Researcher: The target is a ParE-like toxin from a type II ParDE toxin-antitoxin system of Pseudomonadota. The site spans helices and strands, mixing hydrophobic and charged side chains. The binder is an antibody Fv, numbered sequentially along each chain.

The target sequence: MTNRVTIKLTANFERNLADIEQFLTEAQAPQAFDGLIDELLGTVLPNLERFPELGRPFFNRSVGSAEATNATAALKANLAALVGTSLTSLREYVMNHYLVLYVQVEDTLFLLSIKHHKQLSFDFEGHWGGSA

The starting design: VH: QVQLVQSGAEVKKPGASVKVSCKASGYTFYLYEINWVRQAPGQGLEWMGDIDPYKGKTQYDKKFQGRVTMTRDTSISTAYMELSRLRSDDTAVYYCARIKPYSIEPEGMDVWGQGTTVTVSS VL: DIQMTQSPSFLSASVGDRVTITCRASQGIGNDLAWYQQKPEKAPKRLIYAASNLQSGVPSRFSGSGSGTEFTLTISSLQPEDFATYYCQQIYSSLLTFGQGTKLEIK

Modelled complex:
């Protein structure tokens, strides 16, 4: 039996999209947001519905420093508490300019975060490293 | 602020058509379906149909199939509902409302337009 | 289509009363139900989603419960601003349907 997963967007993912839209508007590039949405809805979501393991494992990435390793561990703990599932299931889909972090739980695939390639790096250090 | 702002009241003769607009602002237009709901005087809410703003795909309630057309213009974040071959019993307030199809929980219609009164009289 | 039946269709109550409105679906709909409040000449306003989740900004005297085919909206202590018409709506099917409404008036 061929199963398609159902895609769900978390509140954090929606907030990330709003932040990206605001950034692109302030950079006077609002049409780039239309391009992002077209790629997301026209390519990324359909691909993940059919092939939920298409993204690469998130925690298999090389970590180049102890600081990055510690930030990754804190992210892991926070997301496990939030999602209620194993963080070894986390995957990231590589878009043209963005990374989409997602996890599959049974027949549902949750989009957790979308960040620009460079911004994802900073967000580990800024957004998650300071949280209790 | 998240808003849906609709076009103004219309008075039409039987047999004519009406096209109501619904302009969205304050949110990512592509991520929400736009639904149309009408309410005849003293009556309850009646769902007419919806449109997916990204794909333009529509669904219509059987009662309106063949008379209603829902469209959108994504460049101005605006949805439209056109009802043709108007009858006196099409006199109603017509609302647009959004639904988030990808939400974790079934959220229903969280934001509504102000309504557009359409009066059909001979 | 999934039929949504509200009861009562009309309800008269006094300020301070506990009010219960029920909604029945013609088939199981899980928790895919929302409740709306509509005041005269105004658009509906969502009160409850997913059968029991209170919309932000809605007073805690409103609550929703139920799943499957039977659902309840409760106002624990009626206030003057609560006199309105209330609708349930299923969102389980892609073809959405509303209950016929419950008009709540002052006694």
């Amino acid at each position: 039996m061929t199963n398609r997963v159902t895609i769900k967007l978390t509140a954090n993912f929606e907030r990330n999209l709003a932040d990206i839209e605001q950034f692109l508007t302030e950079a006077q590039a609002p049409q780039a947001f239309d391009g992002l949405i077209d790629e997301l809805l026209g390519t990324v979501l359909p691909n993940l519905e059919r092939f939920p393991e298409l993204g690469r494992p998130f925690f298999n990435r090389s970590v180049g420093s102890a600081e990055a390793t510690n930030a990754t561990a804190a992210l892991k703990a926070n997301l496990a508490a939030l999602v209620g599932t194993s963080l070894t299931s986390l995957r990231e889909y590589v878009m043209n300019h963005y990374l989409v972090l997602y996890v599959q739980v049974e027949d549902t695939l949750f989009l957790l975060s979308i960040k620009h390639h460079k911004q994802l790096s900073f967000d580990f250090e800024g957004h998650w490293g300071g949280s209790a | 602020q998240v808003q849906l702002v609709q076009s103004g009241a219309e008075v039409k003769k039987p047999g004519a058509s009406v096209k109501v607009s619904c302009k969205a602002s304050g949110y990512t237009f592509y991520l929400y379906e736009i639904n149309w709901v009408r309410q005849a005087p003293g009556q309850g809410l009646e769902w007419m149909g919806d449109i997916d703003p990204y794909k333009g795909k529509t669904q219509y309630d059987k009662k309106f199939q063949g008379r209603v057309t829902m469209t959108r213009d994504t460049s101005i974040s605006t949805a439209y509902m056109e009802l043709s071959r108007l009858r006196s019993d099409d006199t109603a307030v017509y609302y647009c409302a959004r639904i988030k199809p990808y939400s974790i929980e079934p959220e229903g219609m969280d934001v509504w337009g102000q309504g557009t009164t359409v009066t059909v009289s001979s | 289509d999934i039929q949504m039946t509200q009861s009562p269709s009309f309800l008269s109550a006094s300020v301070g009363d506990r009010v219960t409105i029920t909604c029945r679906a013609s088939q199981g709909i899980g928790n895919d139900l929302a409740w709306y409040q509509q005041k005269p000449e105004k658009a509906p306003k969502r009160l409850i989603y997913a059968a029991s989740n209170l919309q932000s900004g809605v007073p805690s005297r409103f609550s929703g419960s139920g799943s499957g085919t039977e659902f309840t909206l409760t106002i624990s202590s009626l206030q003057p601003e609560d006199f309105a018409t209330y609708y349930c709506q299923q969102i389980y099917s892609s073809l959405l349907t509303f209950g016929q409404g419950t008009k709540l008036e002052i006694k």

How do they meet?

Modeller: All structures and binding effects here are predicted by computation, not measured in a laboratory. In the first heavy-chain binding loop, CDR-H1, Thr28 rests on target Phe33 and Tyr30 on target Ile37. Heavy Tyr54, in CDR-H2, lies against the target's helical Asp38, Leu41 and Gly42.

In CDR-H3, heavy Lys100 packs against target Glu14 and forms a salt bridge with it. Heavy Tyr102 contacts target Leu9 and Leu45, hydrogen bonding to Leu9 backbone to backbone. Heavy Ser103 has a backbone hydrogen bond to target Lys8, and heavy Ile104 sits against target Thr10 and Phe110.

Researcher: What does heavy tyrosine 30 to asparagine do?

Modeller: The modelled interface improves, making this variant the running best. The tyrosine leans on target Ile37, whereas asparagine only grazes Ile37 and Leu41, and heavy Thr28 loses target Phe33. Lost packing doesn't explain a gain, though a bulky ring may fit awkwardly beside this helix.

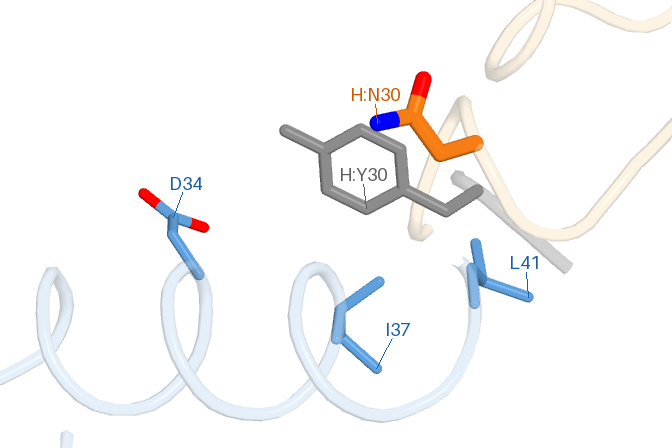
Heavy tyrosine 30 (gray) to asparagine (orange), with target Asp34, Ile37 and Leu41 in blue. Dashes in these pictures mark polar contacts in a single prediction; a bond that most other predictions lack is treated as absent in the text.

Researcher: And adding heavy proline 101 to lysine?

Modeller: That is predicted to stabilize the complex, so it joins heavy Asn30 in the running best. Neither residue holds a lasting target contact from this CDR-H3 position. Elsewhere, heavy Tyr54 gains a hydrogen bond to the backbone of target Gly42, heavy Tyr102 reaches target Leu41, and the backbone hydrogen bond to target Lys8 passes from heavy Ser103 to Ile104. Removing proline's backbone constraint may let the loop settle better.

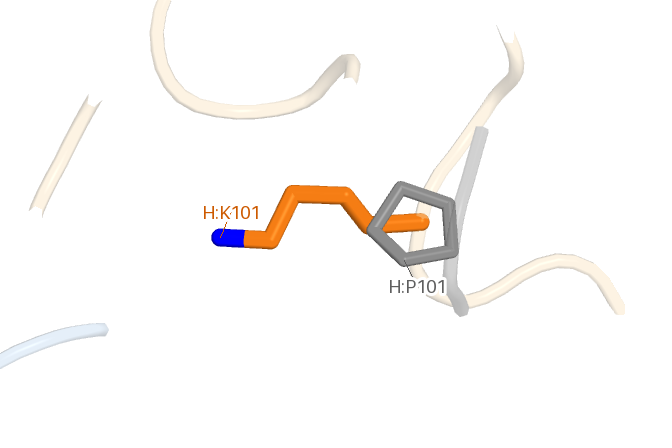
Heavy proline 101 to lysine, with no target residue close enough to draw.

Researcher: With both in place, what about heavy leucine 31 to isoleucine?

Modeller: This variant is less likely to bind, by the model, and is dropped. The CDR-H1 leucine rests on target Leu41, while isoleucine meets Leu9, Glu14 and Leu17 in a shifted pose. Heavy Asn30 gains target Ile37 and heavy Tyr32 hydrogen bonds to target Glu14, but heavy Tyr54 loses a hydrogen bond to target Asp38, and heavy Thr28 and Lys100 lose packing. The new contacts apparently don't repay the losses.

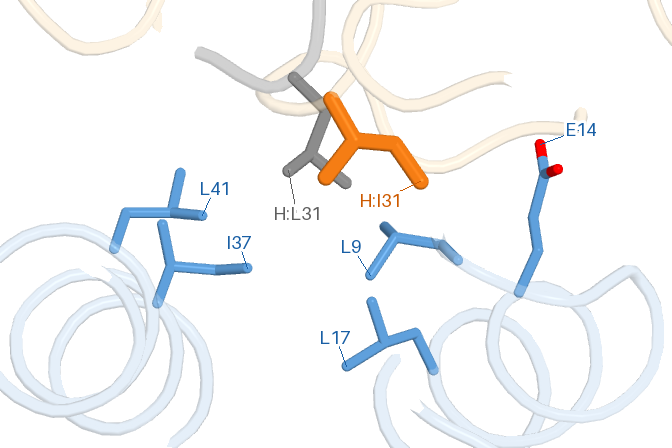
Heavy leucine 31 to isoleucine, with target Leu9, Glu14, Leu17 and Leu41.

Researcher: How does heavy isoleucine 104 to aspartate fare?

Modeller: It is expected to reduce affinity greatly, so isoleucine stays. In the running best, isoleucine covers target Leu9, Thr10 and Phe110 and makes the backbone hydrogen bond to Lys8. Aspartate merely lies against Lys8. A short, charged side chain probably suits this largely nonpolar patch poorly.

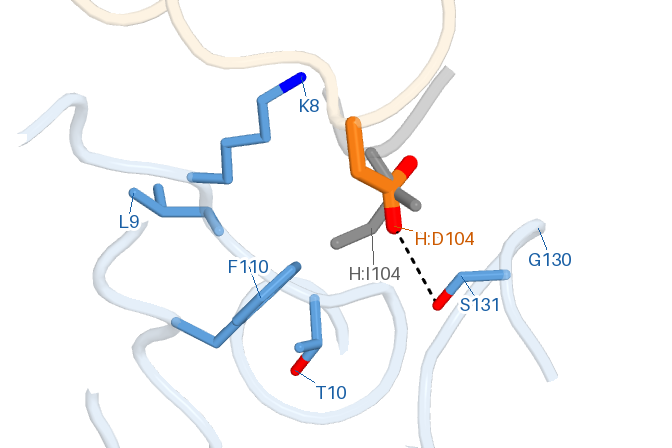
Heavy isoleucine 104 to aspartate, with target Lys8, Leu9, Thr10 and Phe110.

Researcher: What about its neighbour, heavy serine 103 to glycine?

Modeller: The modelled interface deteriorates, and the running best stands. Serine only brushes target Lys8, while glycine makes a backbone hydrogen bond to it. Heavy Leu31 also gains target Leu9, but heavy Lys100 stops packing against target Glu14, which may outweigh those gains.

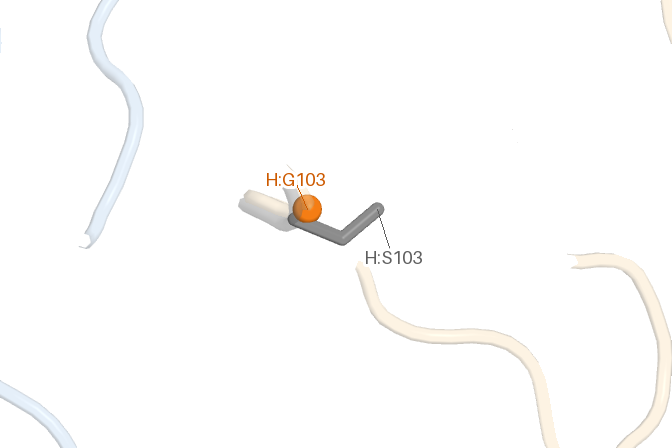
Heavy serine 103 to glycine, with no target residue within drawing range.

Researcher: And heavy leucine 31 to phenylalanine?

Modeller: It is predicted to destabilize the complex severely and is not kept. The ring retains leucine's contact with target Leu41 and adds Leu9, Leu17 and Ile37. Those hydrophobic contacts look suitable and don't explain the result, though the ring may be too large to sit comfortably.

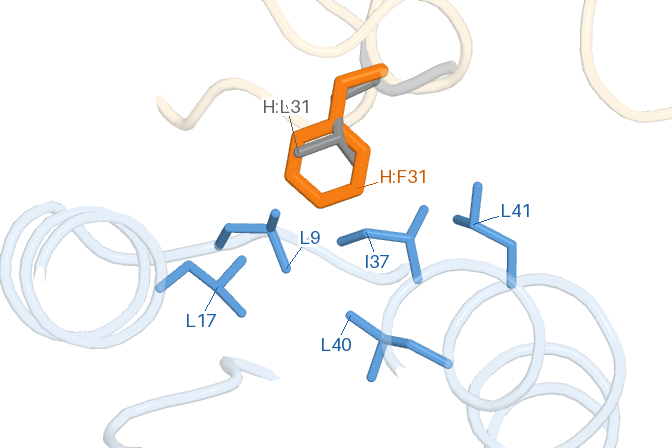
Heavy leucine 31 to phenylalanine, with target Leu9, Leu17, Ile37 and Leu41.

Researcher: In CDR-H2, what comes of heavy tyrosine 54 to lysine?

Modeller: By the model, this variant is far less likely to bind than the running best. Tyrosine lies across target Asp38, Leu41 and Gly42, hydrogen bonding to the Asp38 side chain and the backbones of Asp38 and Gly42. Lysine keeps Leu41 and forms a salt bridge with Asp38, while the bond to target Lys8 returns from heavy Ile104 to Ser103. Charge pairing seems a poor replacement for the ring and hydroxyl.

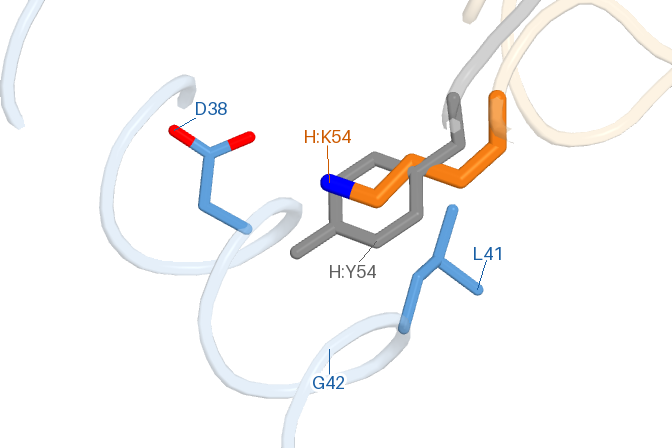
Heavy tyrosine 54 to lysine, with target Asp38, Leu41 and Gly42.

Researcher: What happens with heavy tyrosine 102 to serine?

Modeller: The modelled interface deteriorates sharply, so tyrosine remains. It spans target Ile7 and Leu9 on the strand and Leu41 and Leu45 on the helix, and pairs with the Leu9 backbone. The serine variant cannot be placed reliably, so its contacts are unknown. Serine is presumably too small and polar to cover that surface.

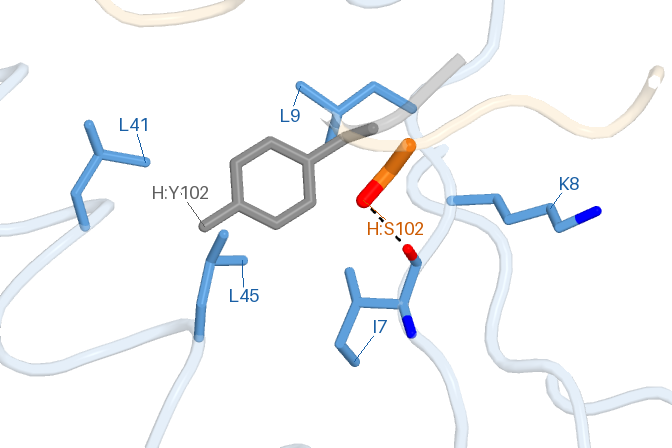
Heavy tyrosine 102 to serine, with target Ile7, Leu9, Leu41 and Leu45.

Researcher: And heavy tyrosine 102 to arginine?

Modeller: A large reduction in affinity is expected, leaving the running best unchanged. Arginine preserves the backbone bond and the packing with target Ile7, Leu9 and Leu45, but misses Leu41, and heavy Ile104 loses its bond to target Lys8. A flexible, charged chain apparently cannot replace an aromatic ring among these hydrophobic residues.

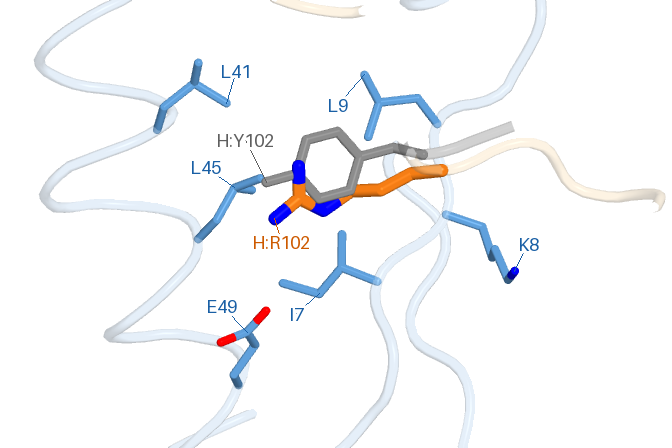
Heavy tyrosine 102 to arginine, with target Ile7, Leu9, Leu41 and Leu45.

Researcher: How about heavy tyrosine 54 to methionine?

Modeller: That edit is predicted to destabilize the complex and is set aside. Of tyrosine's contacts, methionine keeps only target Leu41, although heavy Ser103 regains its bond to target Lys8. Hydrophobic packing alone seems insufficient without the hydrogen bonds to the helix.

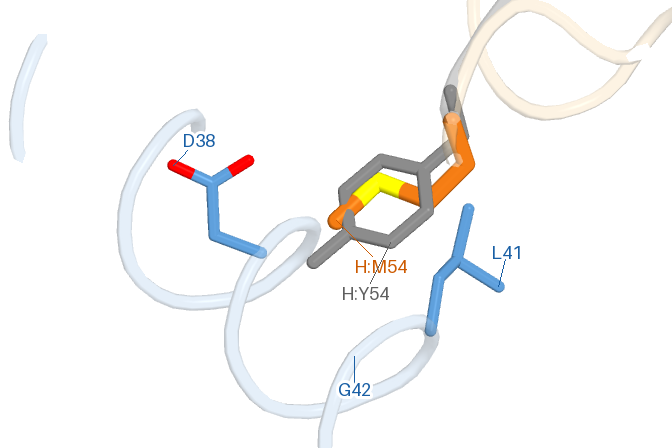
Heavy tyrosine 54 to methionine, with target Asp38, Leu41 and Gly42.

Researcher: And heavy tyrosine 54 to isoleucine?

Modeller: Binding becomes much less likely, by the model, so tyrosine stays. Isoleucine also holds only target Leu41, giving up Asp38 and Gly42, and heavy Tyr102 loses its own contact with that leucine. This further loss may be why the cost is larger than with methionine.

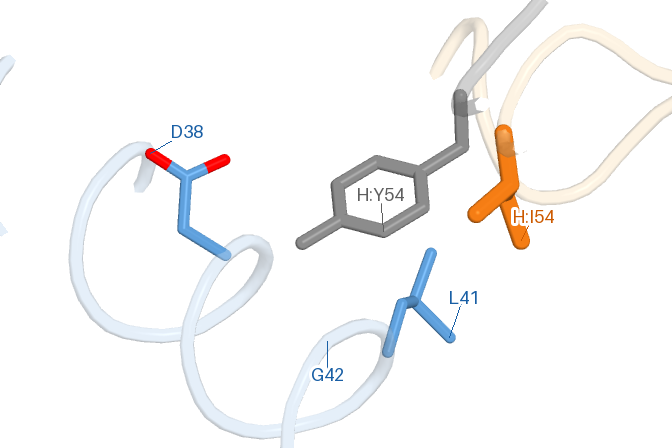
Heavy tyrosine 54 to isoleucine, with target Asp38, Leu41 and Gly42.

Researcher: What does heavy asparagine 30 to serine give?

Modeller: Predicted affinity is essentially unchanged, and the running best keeps asparagine. Both small polar residues just skim target Ile37 and Leu41, which suggests that asparagine's amide contributes nothing special.

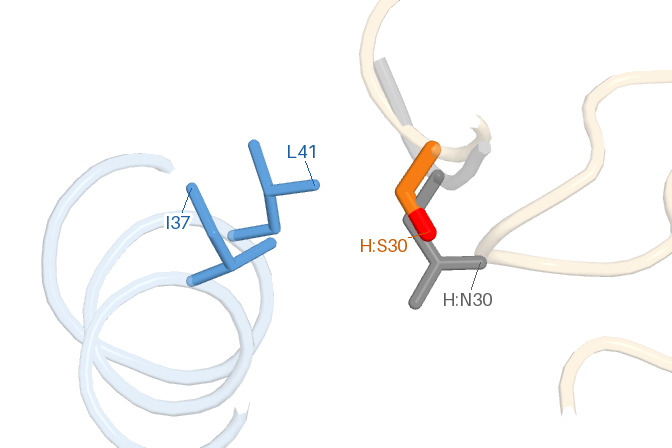
Heavy asparagine 30 to serine, with target Ile37 and Leu41.

Researcher: And heavy asparagine 30 to tryptophan?

Modeller: It is expected to reduce affinity and is discarded. Tryptophan presses against target Leu17, Ile37 and Leu41, where asparagine makes little contact. However, heavy Thr28, Leu31 and Lys100 lose their packing with target Ile37, Leu41 and Glu14, respectively. Together with the starting tyrosine, this suggests that bulk here hinders the overall fit.

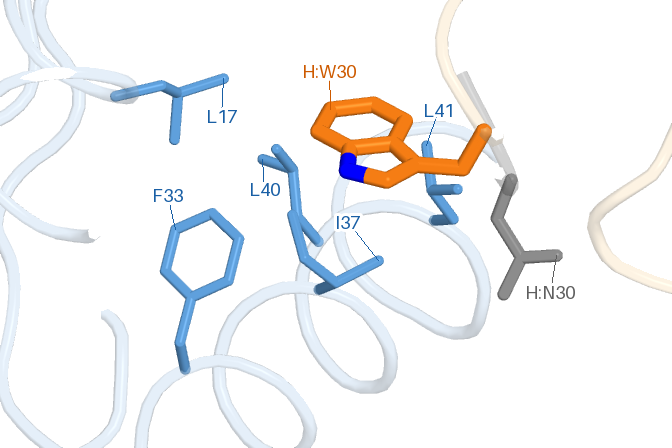
Heavy asparagine 30 to tryptophan, with target Leu17, Phe33, Ile37 and Leu41.

Researcher: What about heavy serine 103 to glutamate?

Modeller: The modelled interface deteriorates, so serine is retained. A glancing contact with target Lys8 becomes a backbone hydrogen bond, with no salt bridge, and heavy Lys100 loses its packing against target Glu14. Glycine makes the same trade, so the cause may be altered loop geometry rather than charge.

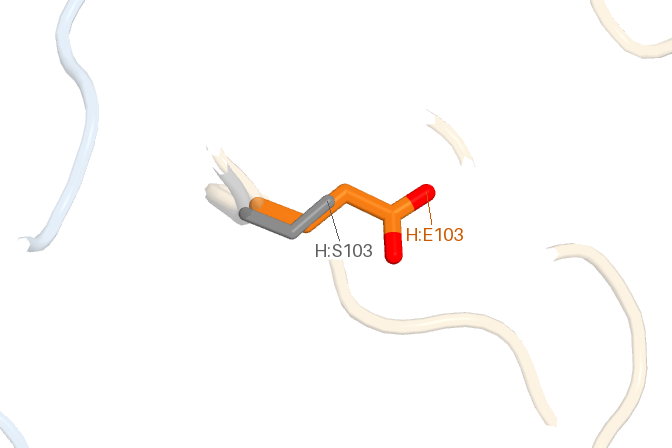
Heavy serine 103 to glutamate, with no target residue near enough to show.

Researcher: And heavy leucine 31 to valine?

Modeller: This is predicted to destabilize the complex strongly, and leucine stays. Valine touches target Leu9 instead of Leu41, and the binder shifts. Heavy Thr28 moves from target Ile37 to Leu17. As with isoleucine, heavy Asn30 and Tyr32 gain contacts, while heavy Tyr54 loses a hydrogen bond to target Asp38 and heavy Lys100 its packing with target Glu14. Since phenylalanine also fares badly, leucine's shape seems to matter beyond its hydrophobicity.

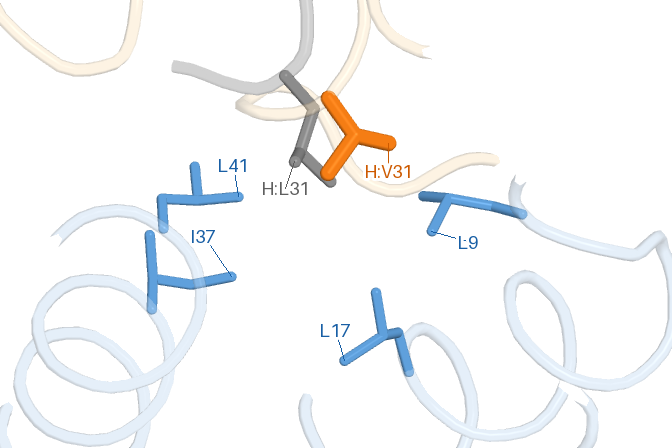
Heavy leucine 31 to valine, with target Leu9, Leu17, Ile37 and Leu41.

Researcher: Which design is best overall?

Modeller: The one combining heavy tyrosine 30 to asparagine with heavy proline 101 to lysine. By the model, it is far more likely to bind than the start, though confidence in its interface is moderate.

Its sequence: VH: QVQLVQSGAEVKKPGASVKVSCKASGYTFNLYEINWVRQAPGQGLEWMGDIDPYKGKTQYDKKFQGRVTMTRDTSISTAYMELSRLRSDDTAVYYCARIKKYSIEPEGMDVWGQGTTVTVSS VL: DIQMTQSPSFLSASVGDRVTITCRASQGIGNDLAWYQQKPEKAPKRLIYAASNLQSGVPSRFSGSGSGTEFTLTISSLQPEDFATYYCQQIYSSLLTFGQGTKLEIK

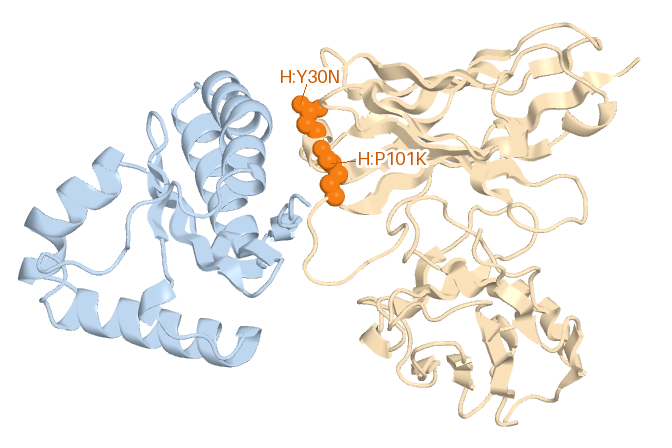
The final complex, with the target pale blue, the binder pale orange, and the edited heavy Asn30 and Lys101 side chains as orange spheres.

Researcher: So what does this target want from a binder?

Modeller: The predictions favor tyrosine at heavy 102, bridging the hydrophobic strand and helix, and tyrosine at heavy 54, combining packing with hydrogen bonds around target Asp38 and Gly42. They also favor nonpolar heavy Ile104 against target Phe110, and heavy Leu31 against target Leu41. Heavy Lys100 pairs with target Glu14, and although it is never edited, every variant losing that packing fares worse.

Around these anchors, they prefer a small polar residue at heavy 30, lysine over proline at heavy 101, and serine at heavy 103. They disfavor large rings at heavy 30 or 31, branching next to the backbone at heavy 31, and the charged replacements tried at heavy 54, 102 and 104. Extra contacts alone don't ensure a better modelled interface, especially when they disturb the anchors.